Fitting a nanobody to the helices of ribosomal protein L29

A helical surface that mixes aromatic and aliphatic side chains with charged ones poses a chemical problem: a binder must cover the greasy parts without stranding polar groups away from water. Here the target is 50S ribosomal protein L29 from Chromatiaceae, and the binder is a nanobody with three variable loops, CDR1 to CDR3. All structures and effects on binding are computed, and none has been tested experimentally.

Target sequence: MDKNDSTAEFDERKRQRIRLARLEADMAYFQARIELIGEANTNNRVAQRKAFNFLHKTVASKILKLKRRYSDLG

Starting nanobody: EVQLVESGGGQVETGGSLRLSCQASGSISSLYLMAWFRQRPGKEREFVATILRVSGTLTYGSSVKGRFTISRDNAKSTVYLQMNSLKPEDTAVYYCYAFKDDSDSWGQGTQVTVSS

The predicted pose of the binder on its target:
Amino acid sequence: MDKNDSTAEFDERKRQRIRLARLEADMAYFQARIELIGEANTNNRVAQRKAFNFLHKTVASKILKLKRRYSDLG
Amino acid sequence: EVQLVESGGGQVETGGSLRLSCQASGSISSLYLMAWFRQRPGKEREFVATILRVSGTLTYGSSVKGRFTISRDNAKSTVYLQMNSLKPEDTAVYYCYAFKDDSDSWGQGTQVTVSS
């Protein structure tokens, strides 16, 4: 009976796809905000822009790692 | 518009710990990006920590990763920064930050001083 193994594998892939979708939403949010900020004309905007660039890069790295693991499992 | 009030700053010896709190005047929903920044003497304001809006992933600046922990208590509309293993380089004014849509809010800041 391989039904439980197949169901567990399906559920795990579903959880990872949901996690990926949430990370992609976070990444898209930062990308959009970076484009809207434009030139950084104040110290607060400089800090904001640097933070959003860092966060975008960090989320992109997490997405890449997840896609590599998902491909290896699937 | 949300108003932010930081507390918990002070003086502490190297290796010590402090817990910063940031209380918001209104309800903090998952739509707000809540973060901590700091400004060290002679430096520009820099990112410290945040909780990602959708995934909930905790994210830290490289200089504080492993030593600081951000958390949130939505019932109290409060965000915390637990700072452990403090170093003189952590001496700064720490700012709470909230961002929603195109509007941002900064707290007034709380001073943290880490002595040798």
């Amino acid at each position: 009976m391989d039904k439980n193994d197949s169901t567990a594998e399906f559920d795990e892939r579903k959880r990872q796809r949901i996690r990926l979708a949430r990370l992609e939403a976070d990444m898209a949010y930062f990308q959009a905000r970076i484009e809207l900020i434009g030139e950084a004309n104040t110290n607060n905007r400089v800090a904001q822009r640097k933070a959003f660039n860092f966060l975008h890069k960090t989320v992109a790295s997490k997405i890449l790692k997840l896609k590599r693991r998902y491909s290896d499992l699937g | 518009e949300v108003q932010l009030v930081e507390s918990g700053g002070g003086q502490v010896e190297t290796g010590g710990s402090l817990r910063l709190s940031c209380q918001a005047s209104g309800s903090i929903s998952s739509l707000y990006l809540m973060a901590w920044f700091r400004q060290r003497p002679g430096k520009e304001r820099e990112f410290v920590a945040t909780i990602l809006r959708v995934s909930g992933t905790l994210t830290y600046g490289s200089s504080v990763k492993g030593r600081f922990t951000i958390s949130r208590d939505n019932a109290k509309s409060t965000v915390y920064l637990q700072m452990n293993s403090l170093k003189p380089e952590d001496t700064a004014v720490y700012y709470c930050y909230a961002f929603k849509d195109d509007s941002d809010s900064w707290g007034q800041g709380t001073q943290v001083t880490v002595s040798s």

Numbering runs sequentially along each chain rather than following an antibody scheme. Each step mutates the binder, starting from the best design so far.

The first step, V54T in CDR2, is predicted to decrease affinity sharply. Val54 lies against the target's Arg22, Ala25 and Asp26, with a backbone hydrogen bond to Asp26. Threonine leaves no reliable modeled complex. It has nearly valine's shape, so trading a methyl for a hydroxyl may be the problem.

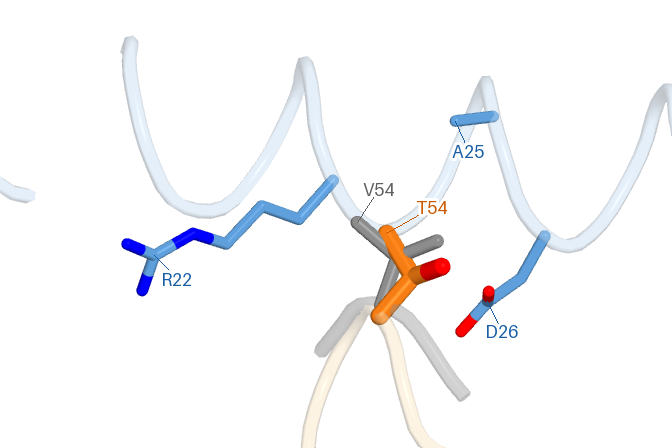
V54T beside the target's Arg22, Ala25 and Asp26, with the old side chain gray, the new one orange and target residues blue. Throughout, dashed lines are the polar contacts of just the one model drawn; the text follows the consensus of the predictions, so the two can differ.

Following Y97L in CDR3, the target is expected to be bound better. Tyr97 hydrogen-bonds to the target's Gln48, which leucine only grazes. Meanwhile, binder Phe99 reaches Gln48 and binder Arg53 gains a backbone hydrogen bond to the target's Asp26, though some other contacts lapse. The smaller side chain may let the interface settle differently. Leu97 is carried forward.

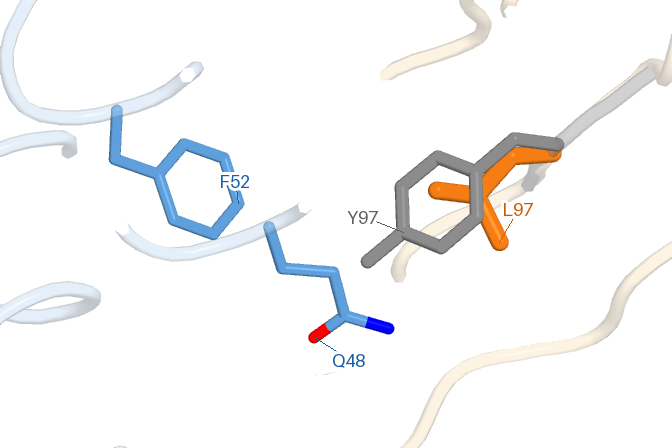
Y97L with the target's Gln48 and Phe52.

If the binder takes on L52Y, its engagement will likely be badly impaired. Leu52 in CDR2 rests against the target's Asp26 and Phe30, and with tyrosine no convincing complex emerges. A long, rigid ring may not fit where leucine does.

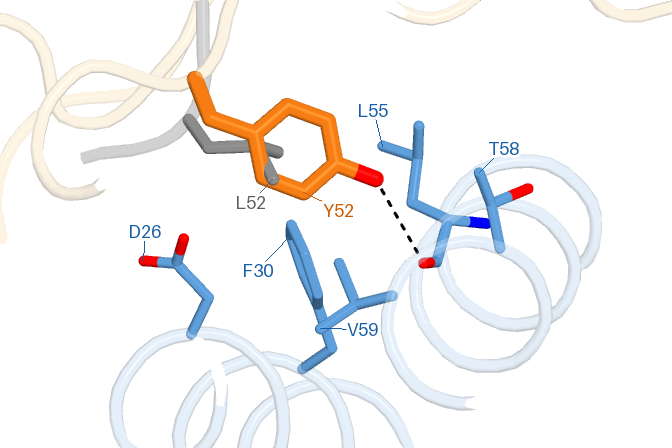
L52Y among the target's Asp26, Phe30, Leu55, Thr58 and Val59.

Between the best design so far and the D102E variant, the prediction favors neither. At this stage Asp102 in CDR3 only brushes the target's Arg33 and Leu36, and glutamate does likewise, keeping the charge with a longer reach. Aspartate stays.

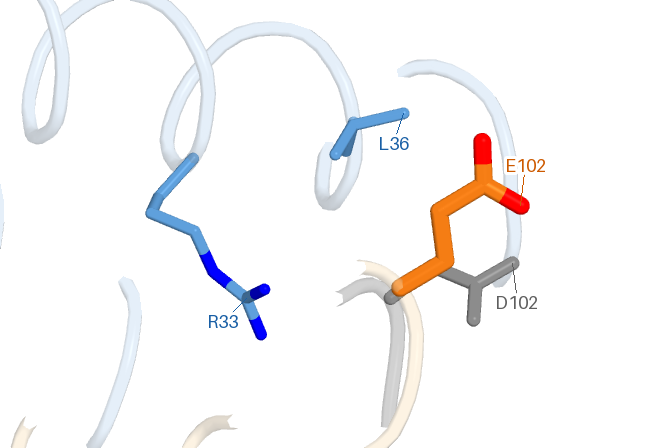
D102E near the target's Arg33 and Leu36.

The R53Q/S55R/D102E mutant should bind far less avidly, and its placement is uncertain. Arg53 normally touches the target's Tyr29, while Ser55 nestles against Arg22 and Leu23 and hydrogen-bonds to Asp26 through both backbone and side chain. D102E alone is neutral, so suspicion falls on the CDR2 mutations, without separating them.

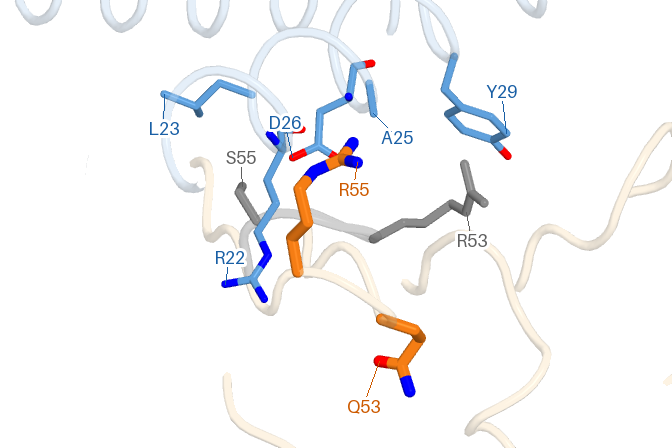
S55R and R53Q laid onto the earlier design's pose, with the target's Arg22, Leu23, Ala25, Asp26 and Tyr29.

Within the binder, L58T greatly decreases predicted affinity. Neither residue at this CDR2 position keeps a steady hold on the target, so direct contacts cannot explain it. Nearby, binder Arg53 loses the target's Asp26 and Tyr29, and Val54 loses Ala25, suggesting that Leu58 supports the loop's shape.

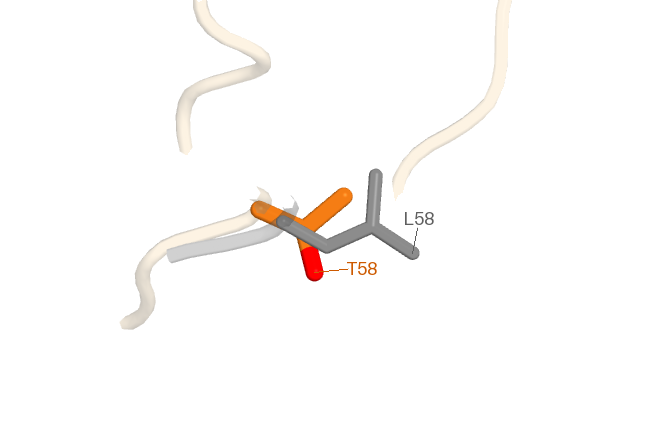
L58T, with no target residue close enough to be drawn.

After S55P, the target is predicted to be bound much worse. The model finds no dependable arrangement to replace Ser55's grip on the target's Asp26. Proline has neither a hydroxyl nor a backbone NH to donate to a carboxylate, and it also constrains the loop.

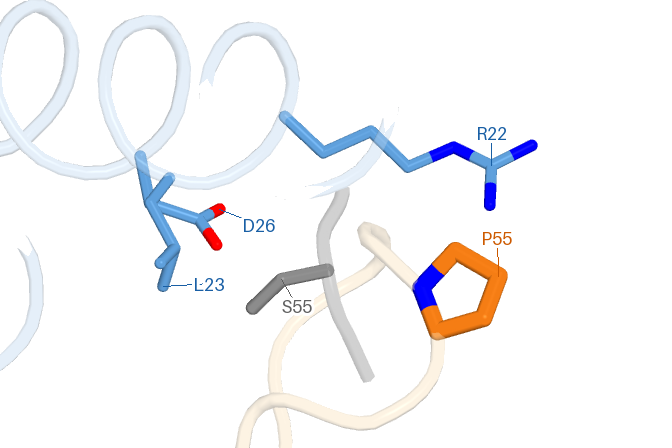
S55P laid onto the earlier design's pose, with the target's Arg22, Leu23 and Asp26.

With L52Y/T57M/L97D, engagement will likely be severely impaired, and no clear binding mode remains. The mutations repeat the tyrosine at 52, replace the threonine touching the target's Lys62, and put a charge near its Gln48. L52Y is very damaging alone, so the other two cannot be judged.

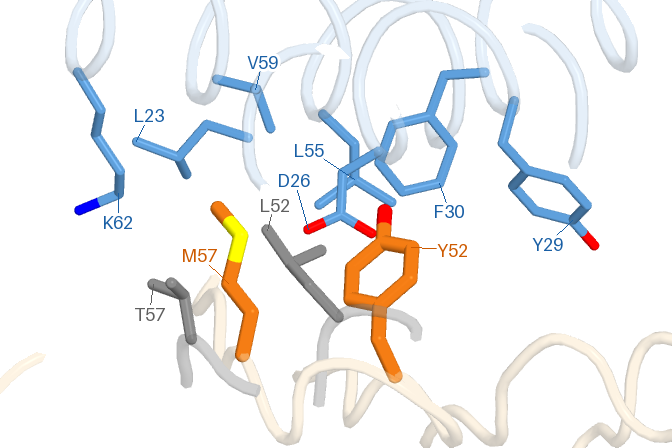
L52Y and T57M laid onto the earlier design's pose, with target residues including Asp26, Phe30 and Lys62.

Of the best design so far and the S55N variant, the former is by far the better predicted binder. Asparagine can donate hydrogen bonds, yet it yields no trustworthy complex. Polarity alone seems insufficient: serine's short reach probably suits the space beside the target's Arg22, Leu23 and Asp26.

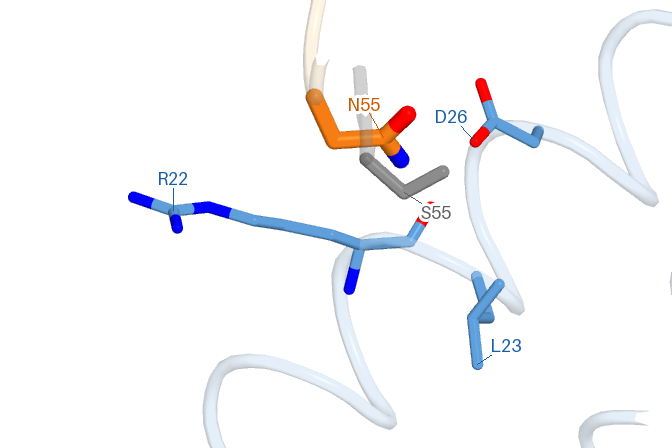
S55N laid onto the earlier design's pose, with the target's Arg22, Leu23 and Asp26.

The V54G mutant should bind much less avidly. Glycine removes the side chain that meets the target's Arg22, Ala25 and Asp26, and the modeled complex becomes unreliable. Lost nonpolar contact and a floppier loop are both plausible causes.

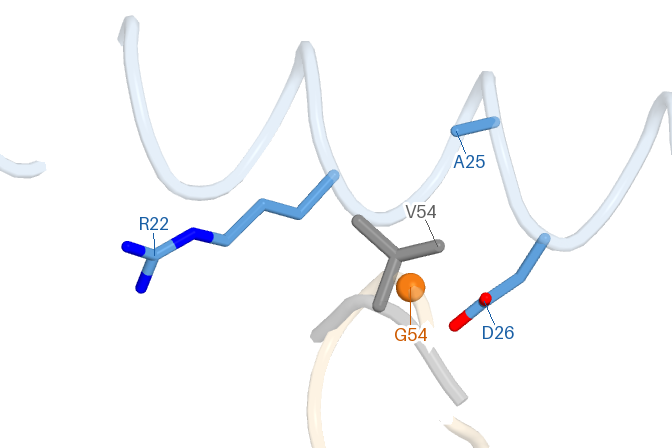
V54G with the target's Arg22, Ala25 and Asp26.

The V54W change leaves predicted affinity about the same. Tryptophan keeps valine's contacts with the target's Arg22, Ala25 and Asp26, including the backbone hydrogen bond, amid gains and losses elsewhere. The position appears to have room for bulk without rewarding it. Valine stays.

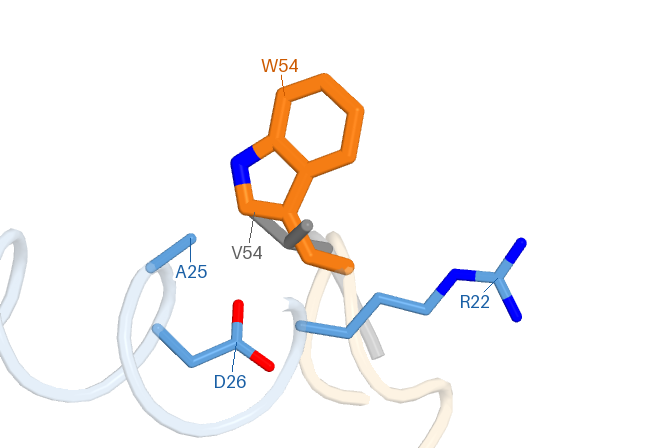
V54W with the target's Arg22, Ala25 and Asp26.

Following Y32N in CDR1, the target is expected to be bound far better. Tyr32 has no lasting contact, whereas asparagine settles against the target's Tyr29. Binder Leu33 shifts from Tyr29 to the target's Phe52, Leu97 closes on Gln48, and Asp102 forms a salt bridge with Arg33. Removing the ring may let CDR1 and CDR3 seat more closely. Asn32 joins Leu97 in the best design so far.

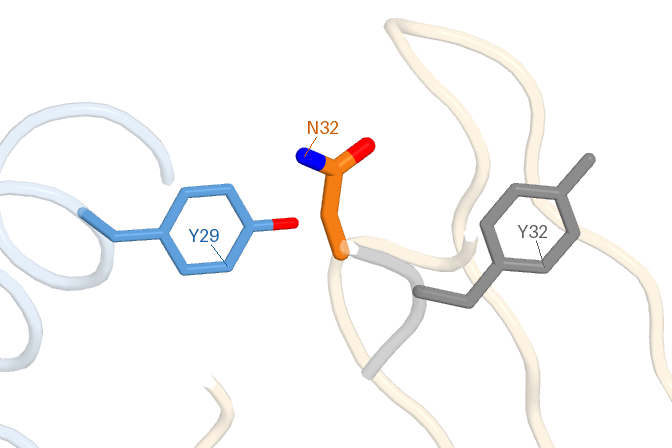
Y32N beside the target's Tyr29.

If the binder takes on L52H, its engagement will likely be greatly weakened. Leucine's contacts with the target's Asp26 and Phe30 give way to an unresolved placement. Histidine, like tyrosine, is a flat ring with polar atoms, suggesting that this spot prefers an aliphatic side chain.

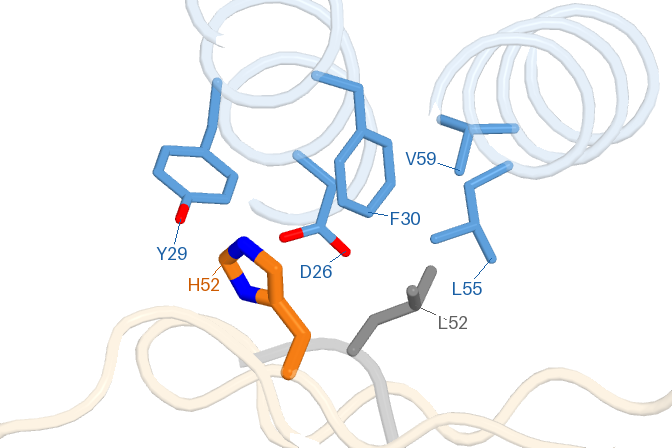
L52H among the target's Asp26, Tyr29, Phe30, Leu55 and Val59.

Against the V54P/S55K/D104I variant, the best design so far is predicted to bind far better. The variant has no credible docking. It alters two CDR2 residues that hold the target's Asp26, and removes Asp104 in CDR3, which forms a salt bridge with the target's Arg45 and a hydrogen bond with Gln48. Any of these could be responsible.

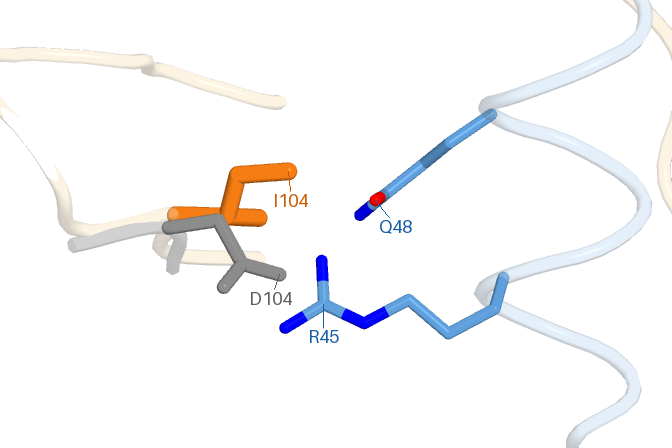
D104I laid onto the earlier design's pose, with the target's Arg45 and Gln48.

The L33T mutant should bind far less avidly. Leu33 in CDR1 touches the target's Phe30 and Phe52, while the shorter, more polar threonine makes no stable contact. Binder Phe99 also loses the target's Arg33 and Gln48, and the Asp102 salt bridge breaks. Filling this aromatic patch seems to steady CDR3 too.

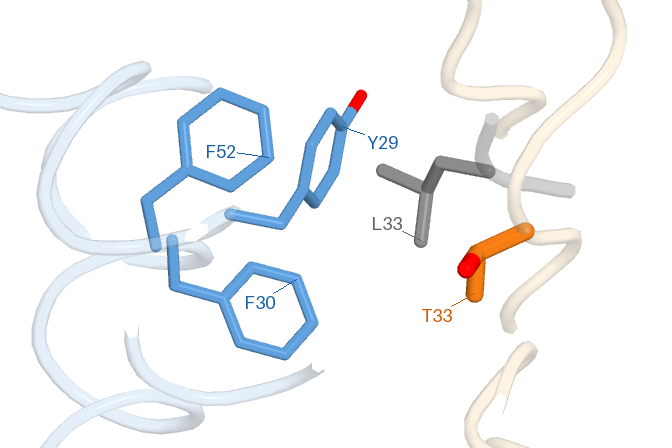
L33T with the target's Tyr29, Phe30 and Phe52.

Within the binder, D102G decreases predicted affinity. Asp102 now pairs with the target's Arg33, but glycine hardly reaches it, and neighboring Asp101 loses its backbone hydrogen bond to that arginine. The acid probably helps hold CDR3 in place.

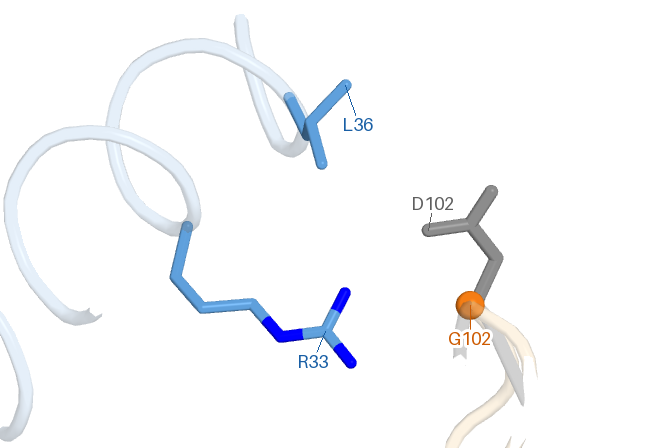
D102G near the target's Arg33 and Leu36.

After R53S/V54G/D102S, the target is expected to be bound worse. Position 53 only skims the target's Asp26 either way. Gly54 keeps its backbone bond to Asp26 but loses valine's side-chain contacts, and Ser102 exchanges the Arg33 salt bridge for a backbone hydrogen bond. Both losses echo earlier steps, although here a complex containing Gly54 still holds together.

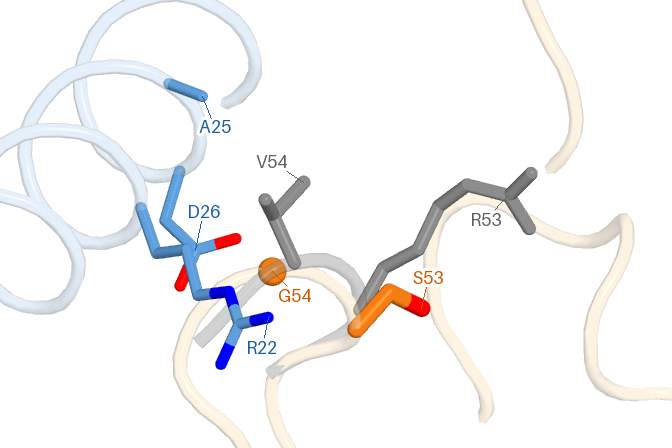
V54G and R53S with the target's Arg22, Ala25 and Asp26.

With L33F/V54R/F99Y, engagement will likely be enhanced. Phe33 retains the target's Phe30 and Phe52 and adds Tyr29 and Leu55. Arg54 keeps valine's contacts, plausibly through its hydrocarbon stem. Tyr99 preserves phenylalanine's contacts with the target's Arg33, Gln48 and Phe52, and adds hydrogen bonds to Arg45 and Gln48. All three mutations are kept, though none can be credited individually.

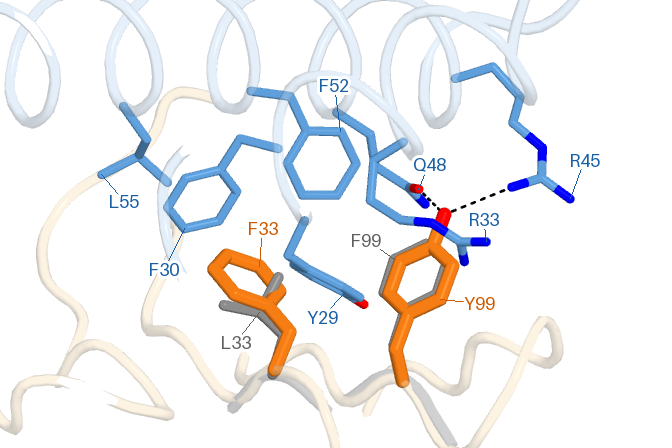
F99Y and L33F with the target's Tyr29, Phe30, Arg33, Arg45, Gln48, Phe52 and Leu55.

The best design overall therefore carries Y32N/L33F/V54R/Y97L/F99Y. It has a confidently modeled interface and is predicted to bind far better than the starting nanobody.

Final sequence: EVQLVESGGGQVETGGSLRLSCQASGSISSLNFMAWFRQRPGKEREFVATILRRSGTLTYGSSVKGRFTISRDNAKSTVYLQMNSLKPEDTAVYYCLAYKDDSDSWGQGTQVTVSS

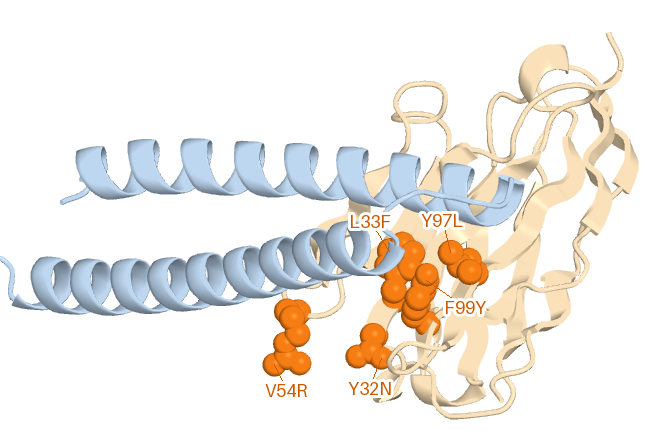
The final complex, with the target pale blue, the binder pale orange and side chains that differ from the start as orange spheres.

For this target, the predictions favor a large hydrophobic residue at binder position 33, against the target's Phe30 and Phe52, and asparagine over tyrosine at 32, beside Tyr29. Around the target's Asp26, they favor binder Leu52, Ser55, and valine, tryptophan or arginine at 54, with Leu58 apparently supporting the loop. In CDR3 they favor leucine over tyrosine at 97 and an acid at 102 facing the target's Arg33. Binder Tyr99 and Asp104 engage the target's Arg45 and Gln48, although their separate contributions are untested. The unmutated framework completes the interface, with binder Phe37 and Phe47 covering the target's Ala51 region and Glu44 pairing with its Lys50.

The predictions argue against polar rings at binder position 52, replacing Ser55, threonine at 33, 54 or 58, and glycine at 54 or 102.